The target is a bacterial polymerase nucleotidyl transferase domain-containing protein.

Target sequence: MKYTTKNWIDTANYDIKTAVAETRQTIKSIIRKYICNLASLGISIQKVILFGSYANGTFTKDSDIDIAVISNEFEKMRLWDKAKYLGRAARGIPYPIEAIGVSPSEFEKSRQGTLIDEVKRNGIEIQI

Starting minibinder: MMTIREHFEKIAEAVRAKAGLSPRSLLERTERYLRENEDEEEDEDVNLAIRIIINFLELELESQ

Predicted complex (target, then binder):
């Protein structure tokens, strides 16, 4: 039988600094897994931006994690091809991720009032 | 398979069990921690994690 490793939280020891570190790592690991899956499909990501309810602290129990993934590979890709890769990359991730795929050109040239503009104004870049 | 919400519920339960504090007291402590650490600009990820914990605790309070 293999030794079960449990999070220090299961030992009933807690402080806020440790909880923050664990939360930070959990969020980053979920996003990094998704990015790693995209990379395995040939989509190398240059920038990842968290936006929406998780970024502004208004999520509910039913909220998805909203991310924008910026890649050169999206510059000449048709919309349904993007959706295919984004959907495949979500396989095996135990949380609902809503990803949008954005080319660097779309990101730089976004117009006011668009979703990409909201991402630029209100999003939080995640270091990958 | 554990969701991110289930992860945060586990954290909140451990905080309440260990500290013996009310959900409101936990929220107030967490908000204080955020204010004391916001000037560490290099750790936007840390500030994000704190805000997520705060929102989770607020949801717990509203469900009481």
């Amino acid at each position: 039988m293999k030794y079960t490793t449990k999070n220090w939280i299961d030992t009933a020891n807690y402080d806020i600094k440790t909880a923050v570190a664990e939360t930070r790592q959990t969020i980053k690991s979920i996003i990094r897994k998704y990015i790693c899956n995209l990379a395995s499909l040939g989509i190398s990501i240059q920038k990842v931006i968290l936006f929406g309810s998780y970024a502004n602290g208004t999520f509910t129990k039913d909220s998805d994690i909203d991310i924008a993934v910026i890649s050169n590979e999206f510059e000449k890709m048709r919309l349904w091809d993007k959706a295919k890769y984004l959907g495949r990359a979500a396989r095996g991730i135990p949380y609902p991720i809503e990803a949008i795929g954005v080319s660097p050109s779309e990101f730089e040239k976004s117009r006011q009032g668009t979703l990409i503009d909201e991402v630029k104004r209100n999003g939080i870049e995640i270091q990958i | 398979m554990m969701t991110i919400r289930e992860h945060f519920e586990k954290i909140a339960e451990a905080v309440r069990a260990k500290a013996g504090l009310s959900p409101r007291s936990l929220l107030e402590r967490t908000e204080r921690y955020l204010r004391e650490n916001e000037d560490e600009e290099e750790d936007e990820d840390v500030n994000l994690a704190i805000r997520i914990i705060i929102n989770f605790l607020e949801l717990e309070l509203e469900s009481q």

Nothing here was measured experimentally; all structures and binding effects are computational predictions.

## Step 1: I52V

Relative to the parent, initially the starting design, I52V made a poorer predicted binder. I52, in the binder's third helix, had packed against the target's T23, I27 and F59. Valine is a carbon shorter and may have underfilled that space, though the variant could not be placed reliably. The parent was kept.

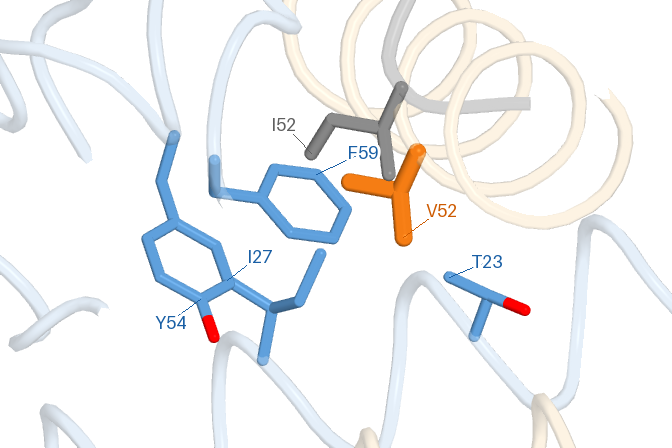
I52V beside target T23, I27, Y54 and F59, with the old side chain gray, the new one orange and target residues blue. Each close-up shows one of several predicted models, with close polar atoms joined by dashes; a bond that most other predictions lack is treated as absent in the text.

## Step 2: F8L+V46L

Predicted engagement by the F8L+V46L variant persisted roughly unchanged. F8, in helix 1, had rested on target T23, and V46, in helix 3, on target R24. Both sites stayed hydrophobic, which may explain the tolerance, but the new contacts were uncertain. Neither edit was retained.

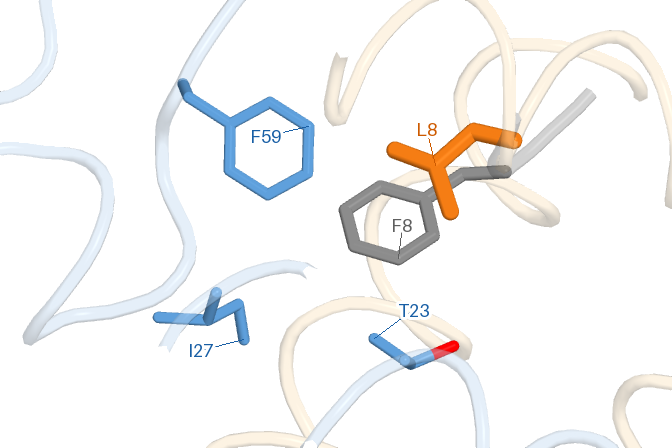
F8L with target T23, I27 and F59.

## Step 3: M1Q+N55D

M1Q+N55D produced weaker predicted binding. The binder's terminal M1 had packed on target P94, while N55, in helix 3, lay against target G57 and F59 and hydrogen-bonded to the latter's backbone. Glutamine is more polar than methionine, and aspartate lacks asparagine's donor group. With no dependable pose, either could have been responsible. The parent stayed.

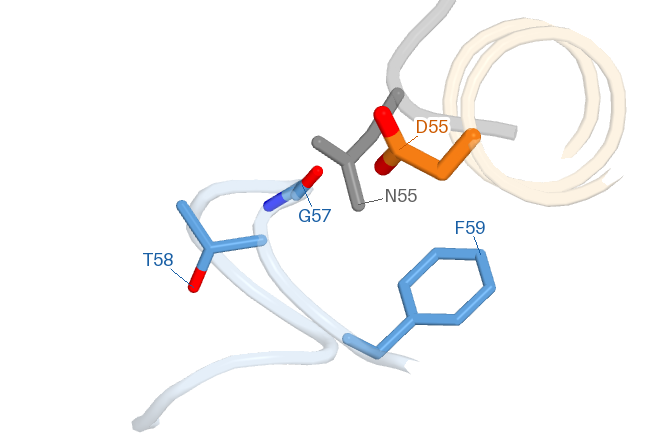
N55D with target G57, T58 and F59.

## Step 4: I4Y+E44A+L48I

I4Y+E44A+L48I weakened predicted binding. I4, in helix 1, had nestled among the target's I27, I30, I65 and Y95. In helix 3, L48 had met target L50, A55 and I124, which binder E44 only grazed. Tyrosine may have crowded the first pocket, but simultaneous edits and an uncertain pose left the cause open. All were dropped.

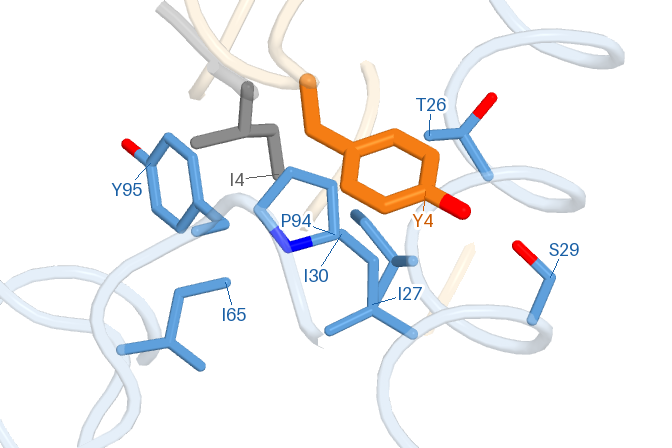
I4Y amid target T26, I27, I30, I65 and Y95.

## Step 5: T3M+N55V

With T3M+N55V in the sequence, expected affinity was lower. The binder's T3, in its opening loop, had only brushed target P94. Valine at 55 could not reproduce a side-chain hydrogen bond to target F59, a possible cost, although no trustworthy pose emerged and the edits were not separated. The parent was kept.

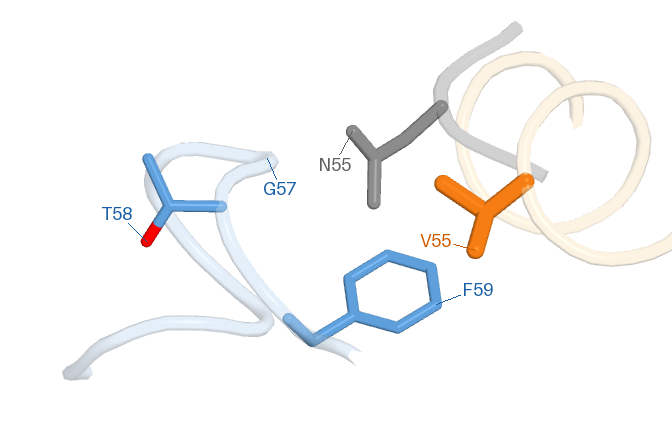
N55V with target G57, T58 and F59.

## Step 6: R5E+I52H

R5E+I52H made a predicted binder about equivalent to the parent. H52 gave up target T23 but kept I27 and F59, and it packed on target Y54 and hydrogen-bonded to its backbone. These gains perhaps offset the lost hydrophobicity. In helix 1, E5 only skimmed target K61 despite their opposite charges. The pair was not adopted.

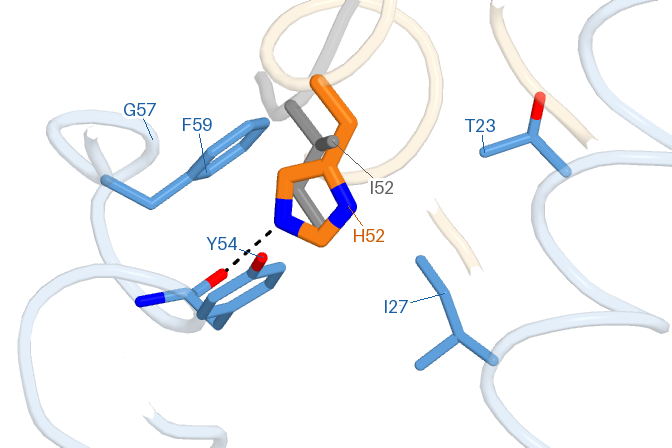
I52H with target T23, I27, Y54 and F59.

## Step 7: A14V+K18F

Predicted engagement by the A14V+K18F variant waned. In helix 1, A14 had lightly touched target I9, and K18 had lain against target Y14. Both edits added hydrophobic bulk, but without a reliable pose the contacts could not explain the decline. Both were discarded.

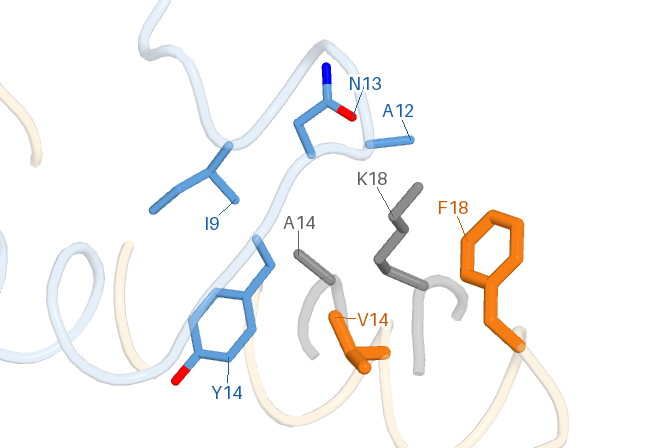
K18F and A14V, laid onto the parent's pose, near target I9, A12, N13 and Y14.

## Step 8: H7P+V15L

H7P+V15L produced much tighter predicted binding. H7 had only grazed the target's E22, T23 and T26, whereas P7 packed on target T26 and Y95. V15 had no lasting contact, but the longer L15 reached target D15, I16 and A19. Proline often fits near the start of a helix, as it sat here in helix 1.

The pose shifted: binder F8 gained target T26 and binder I11 gained target A19 and E22, while some packing by binder I4, D45 and N55 was lost. Better seating of helix 1 probably drove the gain, though neither edit could be credited alone. This variant became the parent.

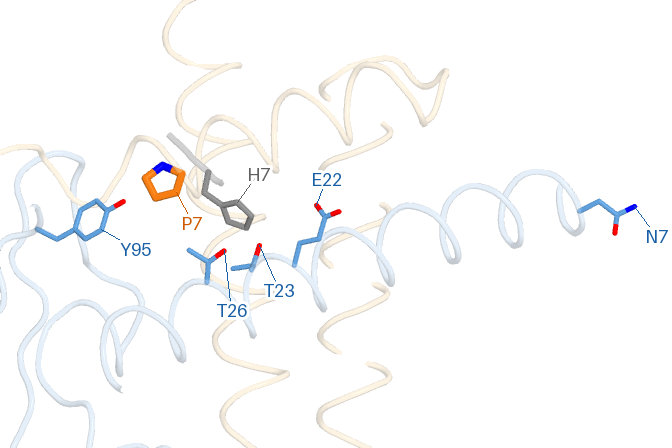
H7P with target E22, T23, T26 and Y95.

## Step 9: L21K

L21K greatly weakened predicted binding. L21, in the loop between helices 1 and 2, had merely brushed target A12, and lysine found no stable partner. Binder T30 lost target I16, while binder R29 and E44 gained contacts. These small changes hardly explained the drop; leucine may have supported the binder's own fold. The edit was dropped.

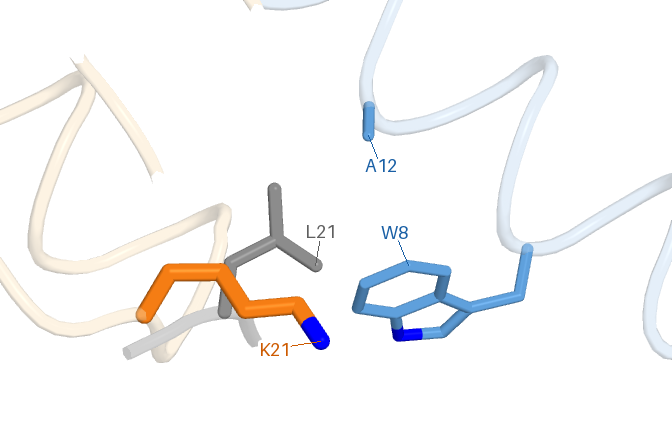
L21K near target W8 and A12.

## Step 10: T3W+V46Y

With T3W+V46Y in place, expected affinity was about the same. Despite its size, W3 stayed at the fringe of the target's K61 and P94–P96 loop, much like threonine. Y46 traded packing on target R24 for target V20. The rings apparently added little net grip, and the parent stayed.

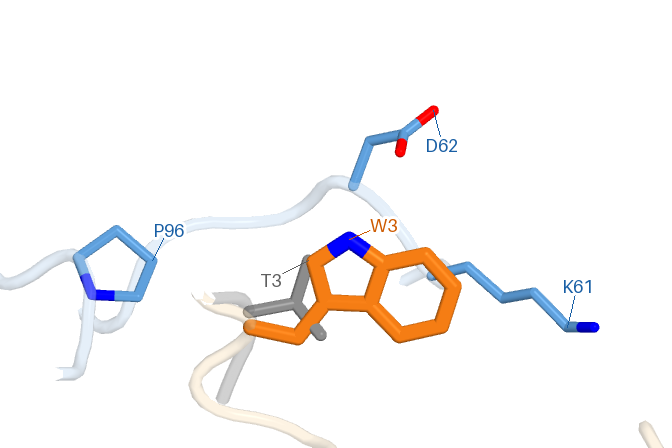
T3W near target K61, D62 and P96.

## Step 11: R5Y+L59Q

R5Y+L59Q made a better predicted binder than the parent. R5 had held its positive charge close to the target's positive K61. Y5 removed that likely repulsion and packed on target T60 as well as K61. Since R5E had brought no net gain in step 6, the ring's packing may have mattered too. In helix 3, L59 had no persistent contact and Q59 just reached target F59. Their shares were not isolated, and both edits were carried forward.

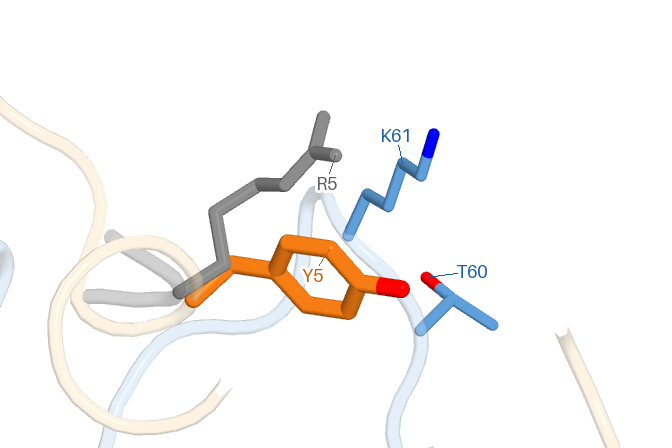
R5Y with target T60 and K61.

## Step 12: L21I+R29L+L48G

Predicted engagement by the L21I+R29L+L48G variant waned sharply. The binder took a different pose, with I21 on target Y3 and helix 2's L29 on target Y3, T4 and T5, where R29 had packed on target I16. G48 lost leucine's packing on target I27, L50 and I124. Glycine also tends to destabilize helices, but any of the edits could have contributed. None was kept.

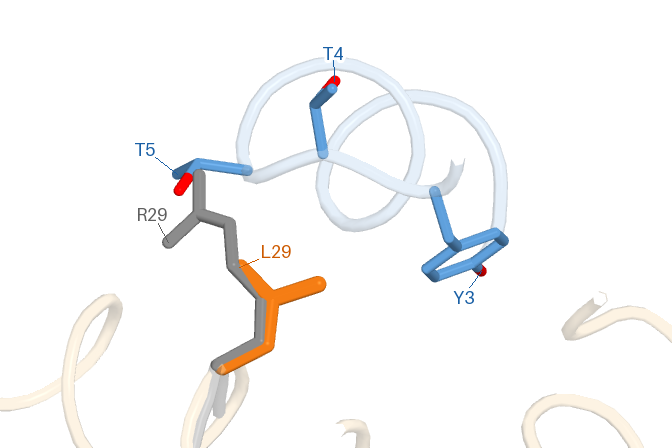
R29L with target Y3, T4 and T5, the old binder laid onto the new pose.

## Step 13: A19L+R51I

A19L+R51I produced much weaker predicted binding, with no dependable pose. Binder A19, late in helix 1, had only skimmed target D15, and R51, in helix 3, had no regular target partner. Lost contacts therefore did not explain the result. The parent remained.

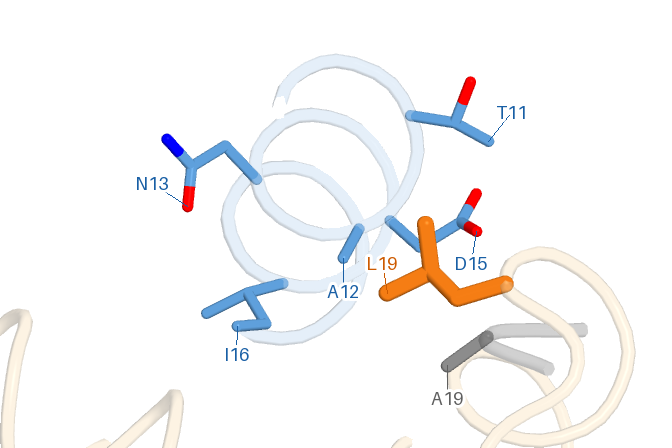
A19L, laid onto the parent's pose, near target A12, N13, D15 and I16.

## Step 14: L21Y+R51K

L21Y+R51K greatly weakened predicted binding. Y21 packed on target W8 and A12, more than leucine had managed, while K51 remained as detached as arginine. Extra contact thus did not guarantee improvement, and the interface offered no clear reason for the loss. Both edits were dropped.

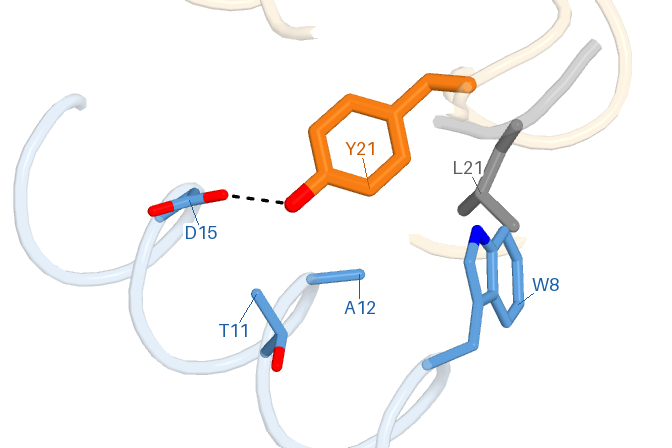
L21Y with target W8, T11, A12 and D15.

## Step 15: Y33F

With Y33F in the sequence, expected affinity was essentially unchanged. Both rings packed from helix 2 onto the target's I16 and K17, suggesting that the hydroxyl contributed little. The parent kept its tyrosine.

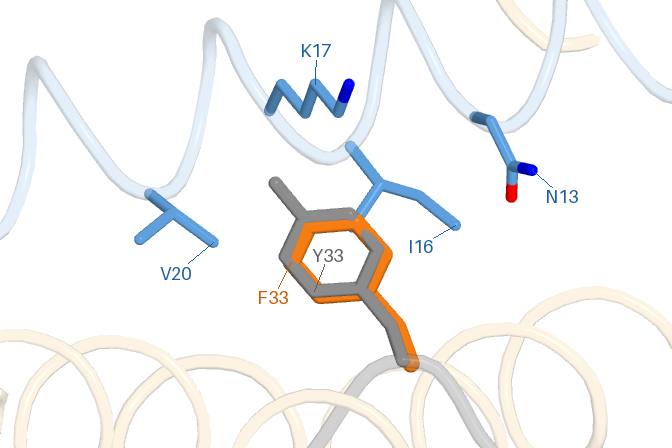
Y33F with target N13, I16, K17 and V20.

## Step 16: M1Y+R51F

M1Y+R51F made a far poorer predicted binder, which could not be positioned reliably. M1 had lain along the target's P94, Y95 and P96, where a rigid ring might fit less well. However, every variant replacing binder R51 had now fallen steeply, hinting at a role beyond direct contact, though that edit never came alone. The parent stayed.

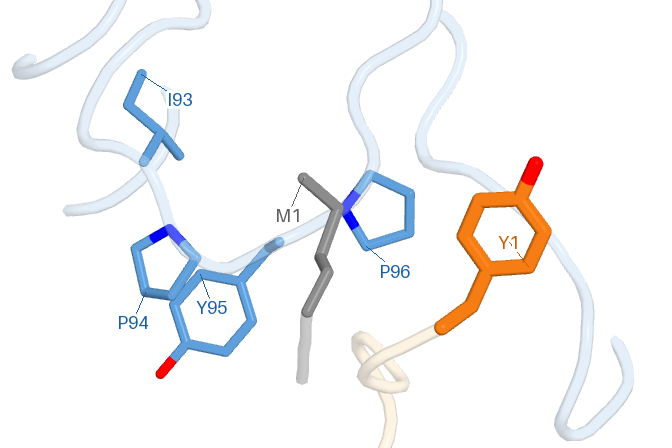
M1Y, laid onto the parent's pose, beside target I93, P94, Y95 and P96.

## Step 17: F8Y

Predicted engagement by the F8Y variant waned steeply. F8 had packed among the target's T23, T26, I27 and Y54. Y8 instead lay on target A19 and T23, hydrogen-bonding to the backbone of the first and to the second. The pose shifted, and despite gains elsewhere, binder I4 lost target I30 and I65. The added hydroxyl probably suited the original pocket poorly, and its new bonds did not compensate. The edit was dropped.

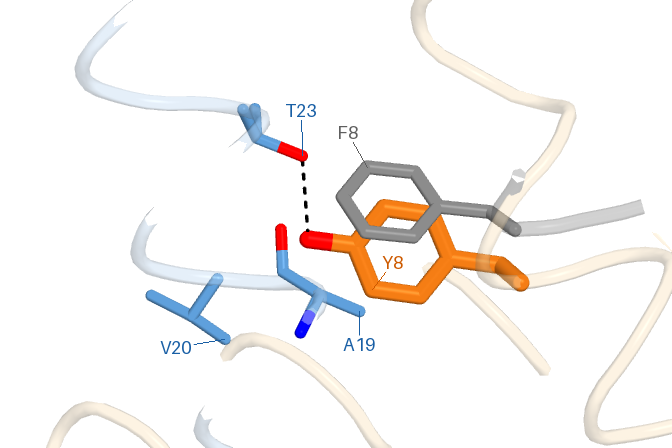
F8Y with target A19, V20 and T23, the old binder laid onto the new pose.

## Step 18: D45E

D45E produced tighter predicted binding. D45, early in helix 3, already formed salt bridges with the target's R24 and K28. Glutamate kept them, added packing on target K28 and I126, and hydrogen-bonded to the backbone of target Q127. The same charge with longer reach apparently outweighed the loss of target I27 by binder L48 and I52. This variant became the parent.

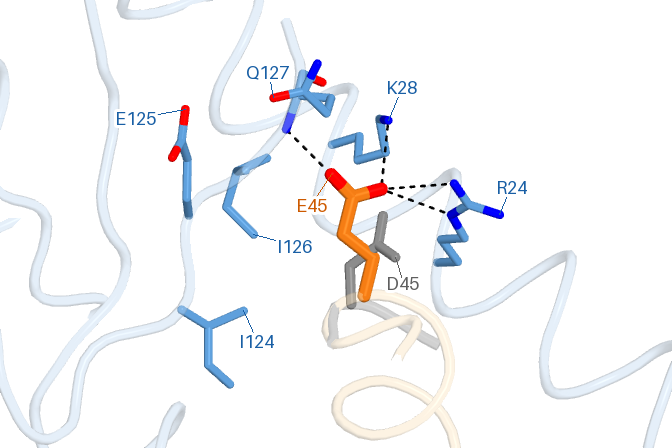
D45E with target R24, K28, I126 and Q127.

## Step 19: F8I+V46D+N55R

F8I+V46D+N55R strengthened predicted binding. I8 kept target T23 and I27 while releasing T26 and Y54. V46 had only skimmed target V20 and R24, whereas D46 formed a salt bridge with that arginine. R55 still packed on target F59 but lost the backbone hydrogen bonds to G57 and F59, so these were evidently not essential.

Elsewhere, binder T3 gained a hydrogen bond to the backbone of target K61 and packing on D62 and S63, while binder I11 and I52 lost target T23. The salt bridge plausibly helped, but no edit was isolated. All were carried forward.

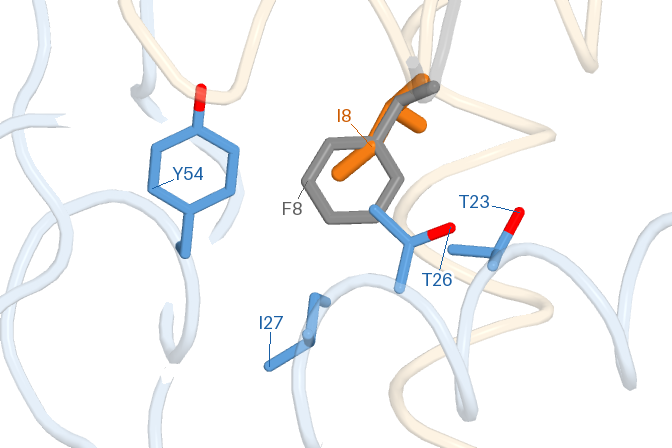
F8I with target T23, T26, I27 and Y54.

## What the target wants

The best design overall carried R5Y+H7P+F8I+V15L+D45E+V46D+N55R+L59Q. It had a confidently modelled interface and was predicted to bind far better than the starting design.

Final sequence: MMTIYEPIEKIAEALRAKAGLSPRSLLERTERYLRENEDEEEDEEDNLAIRIIIRFLEQELESQ

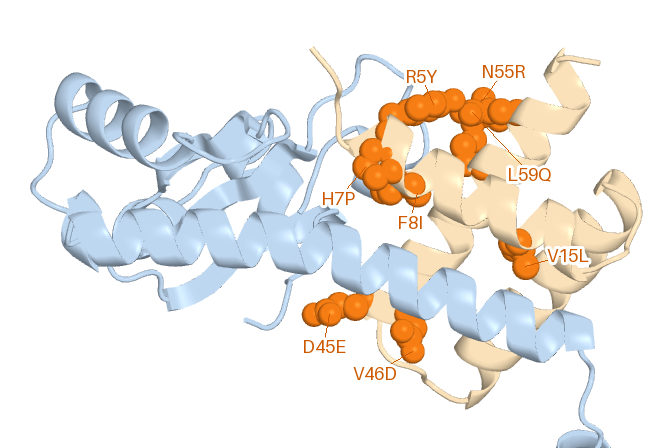
The final complex, with the target pale blue, the binder pale orange and side chains that differ from the start as orange spheres.

The predictions favor nonpolar packing along binder helix 1: I4 in the pocket around target I30, Y54, I65 and Y95, a hydrophobic residue at 8 against target T23 and I27, and I11 and L15 over target A19. Binder P7 on target Y95 and Y5 on target T60 and K61 extended this surface. In helix 2, either tyrosine or phenylalanine at 33 served against target I16 and K17.

On helix 3, they favor acidic side chains at 45 and 46 facing target R24, with glutamate at 45 also engaging K28 and reaching Q127. Hydrophobic binder residues completed the interface: L48 on target L50 and I124, A49, I50 and I53 around target V20, and I52 and F56 on target F59.

The predictions argue against tyrosine at binder position 8, valine at 52 and lysine at 21. More tentatively, because the evidence came from combined edits, they favor leaving binder M1, I4, L48 and R51 alone. L21, and possibly R51, showed that even a residue making little contact with the target could be costly to replace.